# Substitutions in a nanobody designed against the protease Prp

Target, the ribosomal processing cysteine protease Prp from Desulfitibacter: MVIVKIIFKDKDNKEIVGFQIEGHAHFSQKGQDIVCSAVSVLAQTTIIGLGKYLCESSFNYSIKDGYLDCKLQNKLTSDENKAAQILLTTMYLGIQSIEESYASHVRILKEV

Starting nanobody (VHH): EVQLVESGGGLVQAGGSLRLSCVASGISIKYRIMAWYRQPPGNERDWVATILGSRGNYADSVKGRFTVSRDNAKNTLYLQMNSLEPEDTATYYCWDAMFDIWGQGTLVTVSS

A model of the two together, with the target as the first chain:
């Protein structure tokens, strides 16, 4: 099972400020490797996009086998925040779509 | 077929320098999150460095001594290793995070 933690700025769950993804094993069963790969590609592509549009001081990330995290720092410019919200919200929507079809394989947790 | 091929390992005296190369084929490394790991003899594989764009992140044990970089025109990832110590003796691997692809490794031996 893949656990996706979405970190919101406030209790309204509108502005995303970070995420963590963990808790997958090498799946030998057909279909499970595809779900883990889809979530991983969405998250990594989001981090790549953040690296293109945000400066180094605007976010931090870590990527290891079975673990990804990403967190926005304070003091993003208005343009950086717009880009970050588009990228992070797009990732979240994609992961939600996967969870809806594969709820036994992906679980989204929301935090503030 | 995606392949990563490391080279540049060898025997070096403590205090010396080496530059490792990882040539990629079947993918473009531009924009990719890539990393170097090392496996000391008889030990587990340890994270060394990760690169996103031109931004490098480093394990504490190598910070200030090692530099990760890439040459997109040559599709090659580099690890510059300075001030080598016997504890740096390991097989060094490059890793593509998106496809979870590993190279075959290149051996670095640091003698006192």
């Amino acid at each position: 099972m893949v656990i996706v933690k979405i970190i919101f700025k406030d209790k309204d769950n509108k502005e995303i400020v970070g995420f963590q993804i963990e808790g997958h094993a090498h799946f030998s069963q057909k279909g499970q490797d595809i779900v883990c790969s889809a979530v991983s590609v969405l998250a990594q592509t989001t981090i790549i996009g953040l690296g293109k549009y945000l400066c180094e001081s605007s976010f931090n990330y870590s990527i290891k086998d079975g673990y990804l995290d990403c967190k926005l720092q304070n003091k993003l410019t208005s343009d950086e925040n717009k880009a970050a919200q588009i990228l992070l919200t797009t990732m979240y929507l994609g992961i939600q779509s996967i969870e809806e079809s594969y709820a036994s394989h992906v679980r989204i947790l929301k935090e503030v | 077929e995606v392949q990563l091929v490391e080279s540049g390992g060898g025997l070096v005296q403590a205090g010396g320098s080496l530059r490792l190369s990882c040539v990629a084929s079947g993918i473009s490394i531009k924009y990719r999150i890539m990393a170097w790991y090392r496996q000391p003899p008889g030990n587990e594989r340890d994270w060394v460095a990760t690169i996103l764009g031109s931004r490098g992140n480093y394990a504490d044990s190598v910070k200030g001594r090692f530099t990760v970089s890439r040459d997109n025109a040559k599709n090659t990832l580099y690890l510059q290793m300075n001030s080598l110590e016997p504890e740096d003796t390991a097989t060094y691997y490059c890793w593509d995070a998106m496809f979870d692809i590993w190279g075959q490794g290149t051996l670095v031996t640091v003698s006192s």

The site spans a helical stretch of the target from Ser37 to Glu56, a strand from Phe59 to Lys64, and the loop residue Asp65. Numbering is sequential along each chain and follows no antibody scheme. Every structure and binding effect here comes from computation, not experiment. Each design is compared with the parent sequence, meaning the best so far.

## Leu52Tyr

What happens when tyrosine replaces Leu52 in the nanobody's CDR2? The modelled interface deteriorates sharply. Leucine rests against target Ile48, Phe59 and Tyr61, whereas tyrosine yields no reliable pose. Its larger ring may not fit this hydrophobic patch.

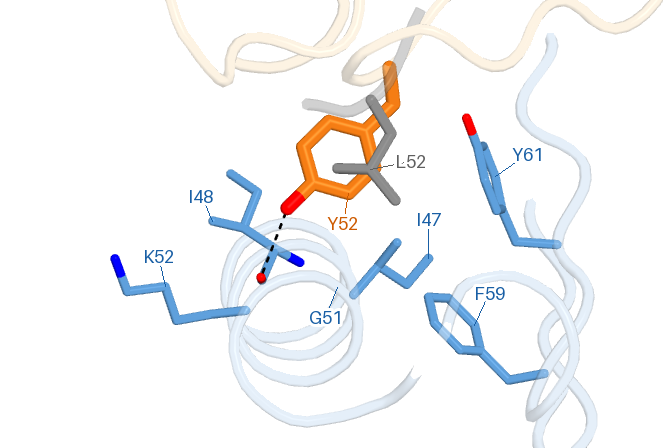
Leu52Tyr near target Ile48, Phe59 and Tyr61, with the old side chain gray, the new one orange and target residues blue. These views use one predicted model apiece and draw its polar contacts as dashes; a bond that most other predictions lack is treated as absent in the text.

## Ile33Tyr/Leu52Pro

How does this pair in CDR1 and CDR2 fare? It ranks far lower. The parent's Ile33 touches target Ile47, Ile48 and Ile63, adjoining the patch under binder Leu52. With a bulky ring at 33 and a backbone-constraining proline at 52, the model cannot place the nanobody confidently. Either could be responsible.

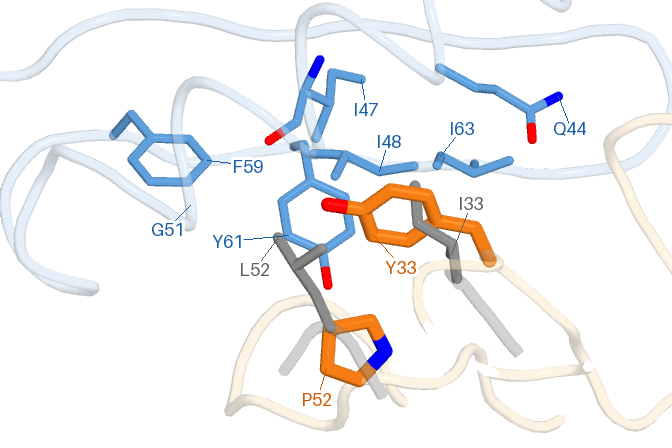
Ile33Tyr/Leu52Pro with target Ile47, Ile48, Tyr61 and Ile63.

## Arg55Leu

What does leucine do at CDR2 position 55? It is predicted to weaken binding. Arginine hydrogen-bonds to target Asn60 and to the backbone of Glu56 and Phe59. Leucine still lies against target Glu56 and Tyr61 but cannot make those bonds. Despite new contacts elsewhere, this position seems to prefer a polar side chain.

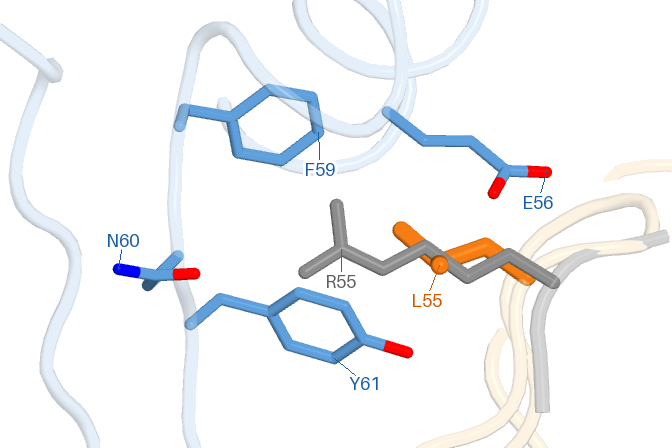
Arg55Leu with target Glu56, Phe59, Asn60 and Tyr61.

## Ile33Gln/Ile51Phe

How do glutamine in CDR1 and phenylalanine in CDR2 perform together? The design is much less likely to bind, by the model. No dependable pose emerges. Gln33 brings an amide to a patch of target isoleucines, while Phe51 enlarges a residue that only grazes target Tyr61 in the parent. Their effects cannot be separated.

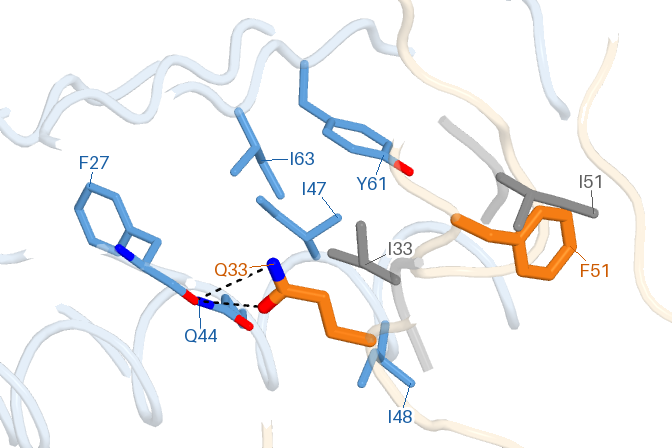
Ile33Gln/Ile51Phe with target Ile47, Ile48, Tyr61 and Ile63.

## Gly53Leu/Met98Arg

What comes of changing these CDR2 and CDR3 residues together? The pair is predicted to be neutral. Leu53 reaches target Gly51 and Lys52, where glycine has no stable contact. Arg98 keeps methionine's backbone hydrogen bond to target Gln44, but its side chain leans on Val41 instead. Binder Arg55 loses its original hydrogen bonds, so gains and losses may cancel. The starting sequence remains the parent.

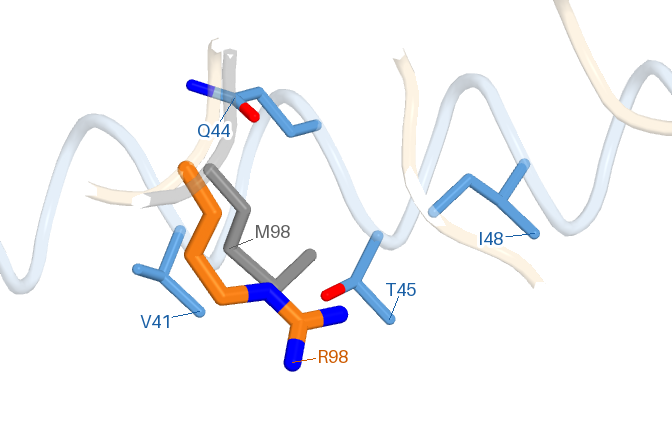
Met98Arg with target Val41, Gln44, Thr45 and Ile48.

## Tyr31Phe

What is the effect of removing the hydroxyl from Tyr31 in CDR1? The ranking is essentially unchanged, and the parent stays. Tyrosine brushes target Ile48 and Lys52, and phenylalanine brushes only Ile48. The hydroxyl appears to contribute little.

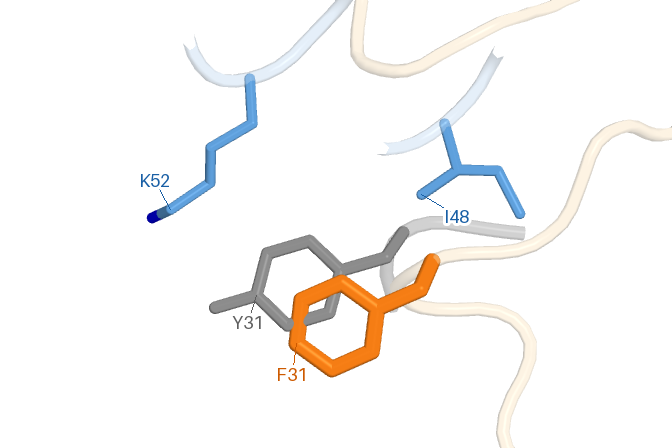
Tyr31Phe with target Ile48 and Lys52.

## Gly53Leu

How does this CDR2 substitution behave alone? The modelled interface improves, and the design becomes the parent sequence. Leucine again adds packing against target Gly51 and Lys52, and binder Leu52 reaches target Ile47. Binder Arg55 trades its original hydrogen bonds for one to the backbone of target Gly51. The added nonpolar contact plausibly explains the gain, and the comparison suggests that Met98Arg offsets it in the paired design.

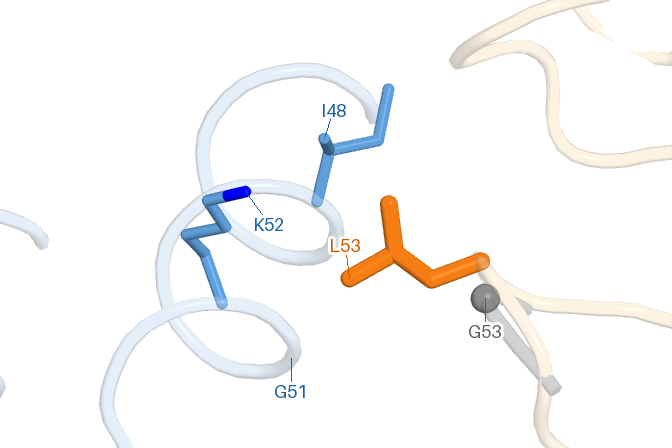
Gly53Leu with target Ile48, Gly51 and Lys52.

## Ala97Ile

What follows from enlarging Ala97 in CDR3? The substitution is predicted to be deleterious. Isoleucine gains contact with target Gln44 and Ile63 but forfeits alanine's backbone hydrogen bond to Gln44, and binder Trp95 leaves target Lys64. Although binder Asp100 also moves away from the like-charged target Asp65, the extra bulk seems to seat the loop less well.

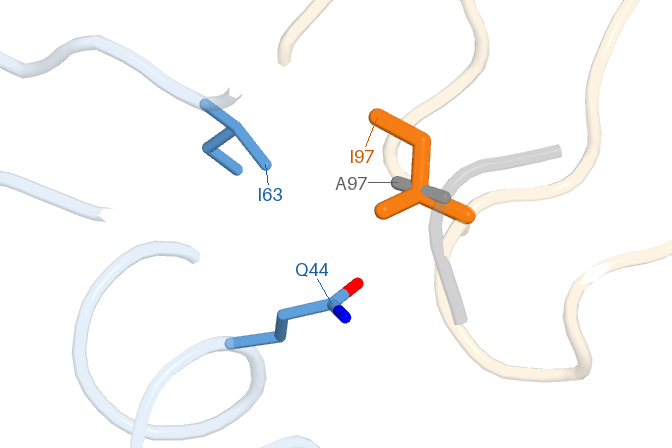
Ala97Ile with target Gln44 and Ile63.

## Ile33Gly

What if CDR1 position 33 loses its side chain? This is predicted to strengthen binding, and it is carried forward. Isoleucine's contacts with target Gln44, Ile47, Ile48 and Ile63 give way to a hydrogen bond from the glycine backbone to Gln44.

The pose shifts as well. Binder Tyr31 settles on target Ile48, framework Trp47 meets target Lys64, and framework Tyr37 bonds to the backbone of target Asp65, while binder Leu53 leaves target Gly51 and Lys52. Removing bulk probably lets the nanobody find a better overall fit.

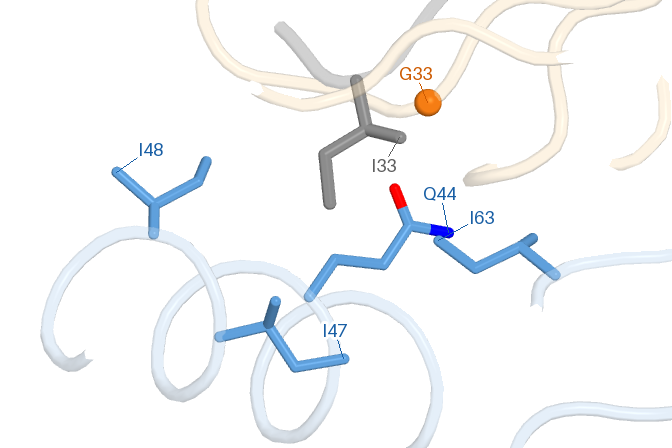
Ile33Gly with target Gln44, Ile47, Ile48 and Ile63.

## Arg55Ile

How does isoleucine compare with arginine at this CDR2 position? It ranks far lower. In the current parent, Arg55 forms a salt bridge with target Glu56. Isoleucine touches Glu56 and gains packing and a backbone hydrogen bond with target Tyr61, but offers the carboxylate no polar partner, a likely cost. Binder Leu53 also loses its packing on target Phe59 and Tyr61.

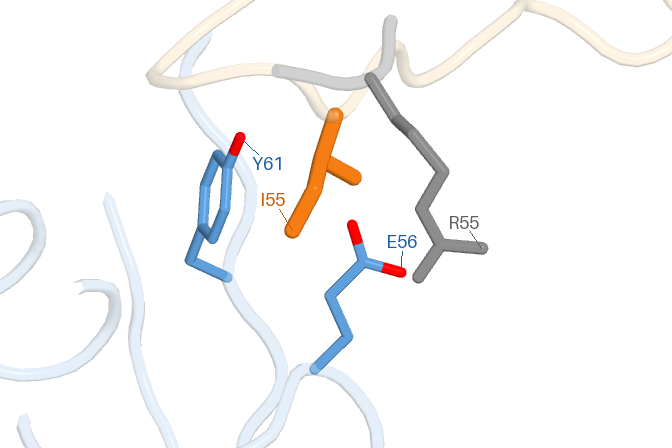
Arg55Ile with target Glu56 and Tyr61.

## Met98Trp

What does tryptophan change at CDR3 position 98? Predicted binding stays about level, so Met98 is retained. Both side chains lie against target Val41 and Gln44. Tryptophan adds a hydrogen bond to Gln44, and its backbone bonds to target Ser37 in place of Ser40, while binder Ala97 loses its bond to Ser40. There seems to be room for a larger residue, without net reward.

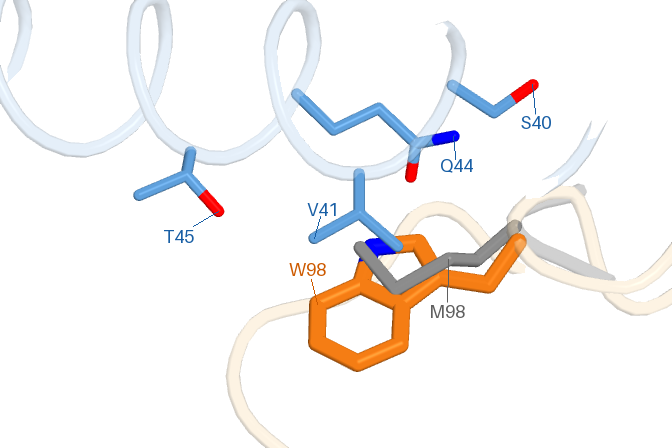
Met98Trp with target Ser40, Val41 and Gln44.

## Phe99Asn

How does the nanobody fare with asparagine at CDR3 position 99? The modelled interface deteriorates greatly. Phenylalanine sits against target Ser37, but the smaller, polar asparagine makes no lasting contact. Backbone hydrogen bonds from binder Ala97 and Met98 to target Ser40 disappear, as does that from Ala97 to target Gln44. The ring may brace this loop against the helix.

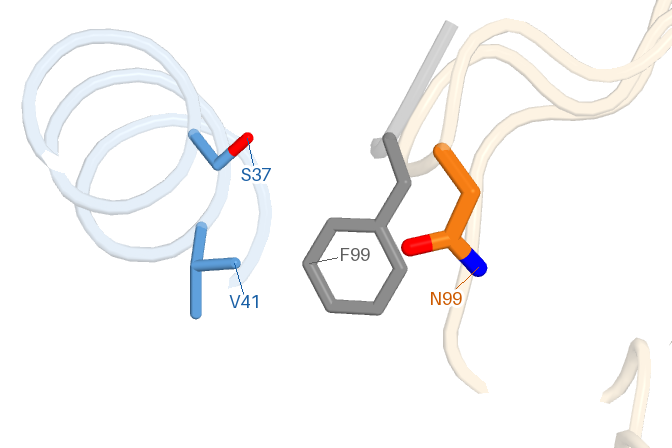
Phe99Asn with target Ser37 and Val41.

## Tyr31Leu

What happens with leucine at CDR1 position 31? The design is far less likely to bind, by the model. Both residues contact target Ile48, so the local contacts do not explain the drop. Farther away, binder Leu53, Met98 and Trp102 lose contacts with target Phe59, Ser40 and Asp65, respectively. Since phenylalanine is tolerated in the starting sequence, an aromatic ring may help hold the pose.

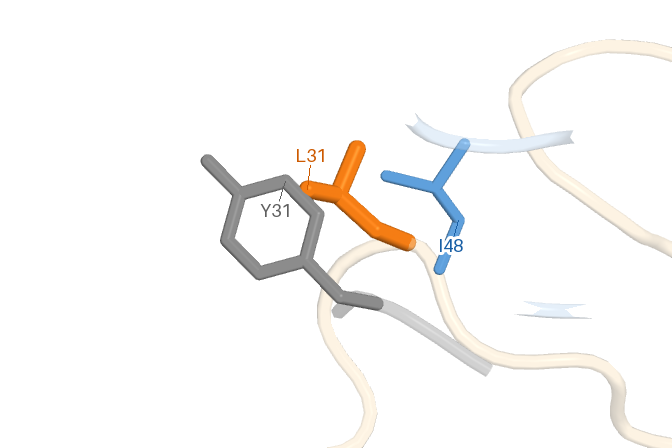
Tyr31Leu with target Ile48, the old binder laid onto the new pose.

## Leu52Ile

How does an isomer of leucine perform at CDR2 position 52? It is predicted to be strongly deleterious. Isoleucine keeps leucine's contacts with target Ile47, Ile48, Tyr61 and Ile63, and adds a backbone hydrogen bond to Tyr61. However, binder Leu53 slips off target Phe59 and Tyr61, and binder Arg55 loses its salt bridge. Branching nearer the backbone may displace the loop, which suggests that shape matters here alongside hydrophobicity.

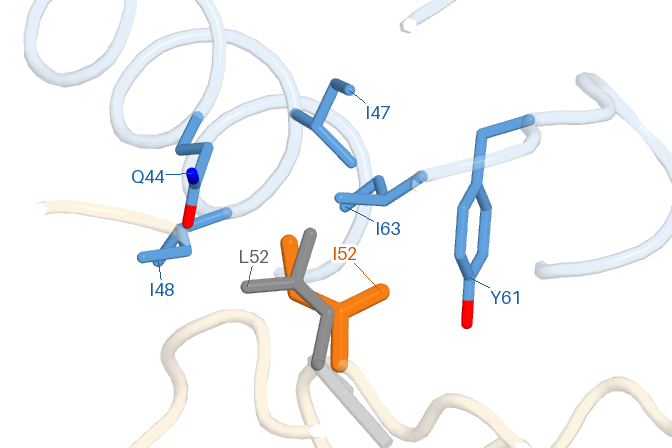
Leu52Ile with target Ile47, Ile48, Tyr61 and Ile63.

## Phe99Leu

What results from an aliphatic residue at CDR3 position 99? The design ranks lower. Leucine only skims target Gly31 and Ser37, where phenylalanine packs against Ser37, and binder Met98 loses its backbone bond to target Ser40. A nonpolar side chain apparently replaces only part of what the ring provides.

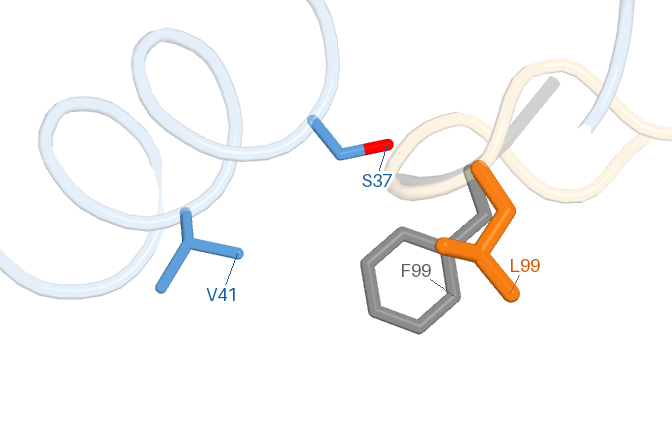
Phe99Leu with target Ser37 and Val41.

## Phe99His

And with histidine at the same position? The substitution is predicted to weaken binding severely. The packing on target Ser37 vanishes, together with the bond from binder Met98 to target Ser40. Histidine is aromatic but smaller and more polar than phenylalanine, so this position seems to need both size and hydrophobicity.

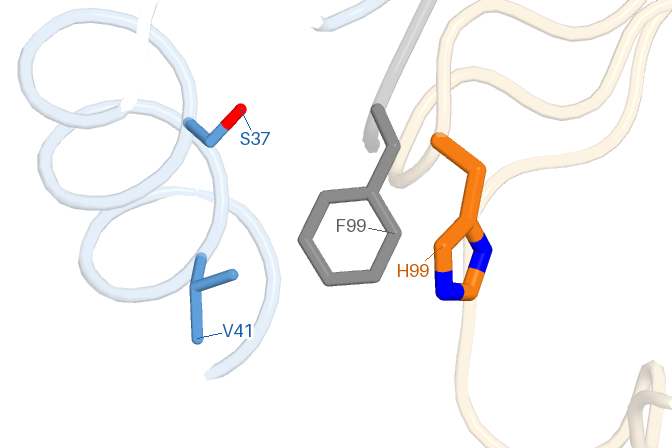
Phe99His with target Ser37 and Val41.

## Arg32Asn/Asn57Gln

What do these substitutions in CDR1 and CDR2 do together? They are predicted to be beneficial, and both enter the parent sequence. Binder position 32 stays marginal, with arginine grazing target Gln44 and Ile48 and asparagine only Gln44. Asn57 scarcely reaches target Tyr61, whereas the longer Gln57 lies against it and hydrogen-bonds to its backbone. The CDR3 backbone bonds to target Ser40 are lost. The new strand contact could explain the gain, but neither substitution is tested alone.

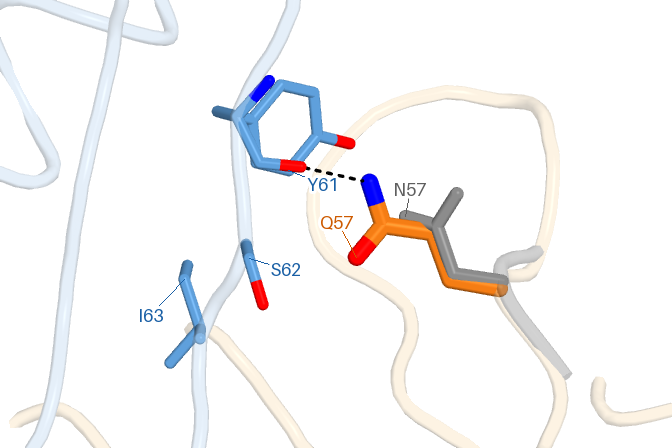
Asn57Gln with target Tyr61, Ser62 and Ile63.

## Arg55Asn

How does an uncharged amide fare at CDR2 position 55? It ranks about the same, and Arg55 stays. A hydrogen bond to target Glu56 replaces arginine's packing and salt bridge. Alongside the leucine and isoleucine results, this suggests that a polar partner matters more than a positive charge.

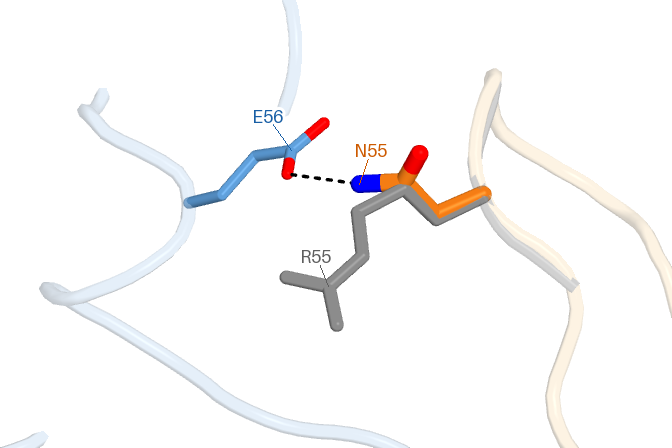
Arg55Asn with target Glu56.

## Ala97Tyr/Asp100Thr

What is the outcome of this pair in CDR3? The modelled interface deteriorates markedly. Tyr97 reaches target His24 and Ile63 and bonds to the backbone of Lys64 and Asp65, but its own backbone bonds to target Ser40 instead of Gln44. Thr100 removes the like-charge pairing with target Asp65 and only brushes Lys30, Gly31 and Ser37. Binder Leu53 loses contacts with the target strand. Bulk at 97 may again unseat the loop, though the threonine's share is unknown.

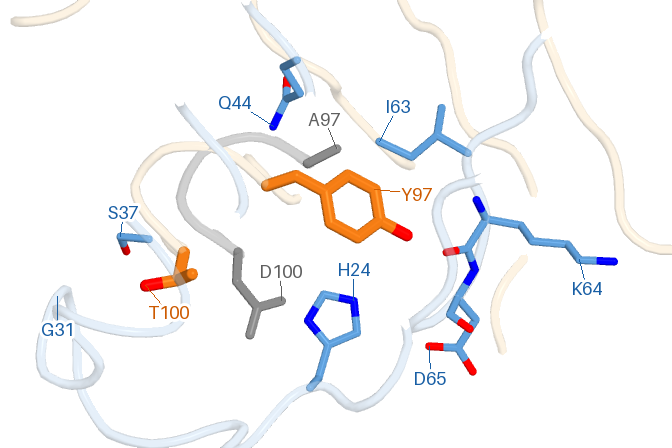
Ala97Tyr/Asp100Thr with target His24, Ser37, Gln44, Ile63, Lys64 and Asp65.

## The resulting design

The best design overall carries Arg32Asn/Ile33Gly/Gly53Leu/Asn57Gln. It ranks far higher than the starting nanobody, and its interface is predicted with confidence.

Final sequence: EVQLVESGGGLVQAGGSLRLSCVASGISIKYNGMAWYRQPPGNERDWVATILLSRGQYADSVKGRFTVSRDNAKNTLYLQMNSLEPEDTATYYCWDAMFDIWGQGTLVTVSS

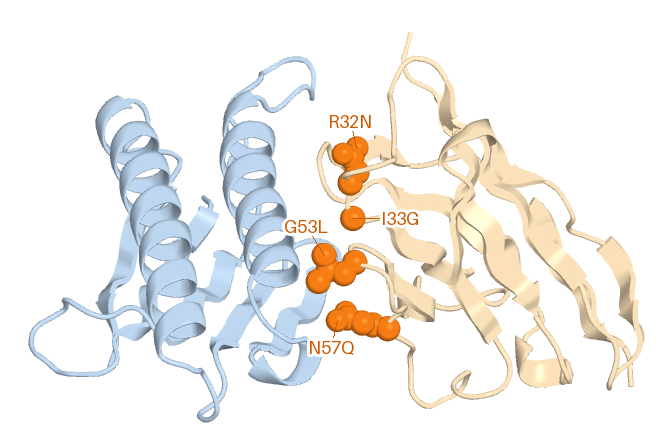
The final complex, with the target pale blue, the binder pale orange and side chains that differ from the start as orange spheres.

## What the predictions favor against Prp

The predictions favor nonpolar CDR2 side chains over the patch formed by target Ile47, Ile48, Phe59, Tyr61 and Ile63. Binder Leu52 and Leu53 fill this role, and neither tyrosine nor isoleucine can stand in at 52. Beside them, an aromatic residue at binder position 31 suits target Ile48, where leucine fares poorly.

Around target Gln44, small residues are favored. Binder Gly33 and Ala97 both bond to it through their backbones, and larger side chains there rank lower despite touching more of the target. Binder position 98 accepts methionine or tryptophan over target Val41 and Gln44, while 99 prefers phenylalanine against target Ser37 and Val41 to leucine, histidine or asparagine.

Target Glu56 calls for a polar partner at binder position 55, such as arginine or asparagine, and aliphatic residues there are best avoided. Binder Thr50 and Gln57 bond to the backbone of the target strand, while Tyr37, Trp47, Trp95 and Trp102 cover target Lys64 and Asp65. Binder Asp100 remains near the like-charged Asp65, and no design isolates the effect of removing that charge. Overall, the model favors side chains that keep the loops seated together over those that add local contacts while displacing their neighbors.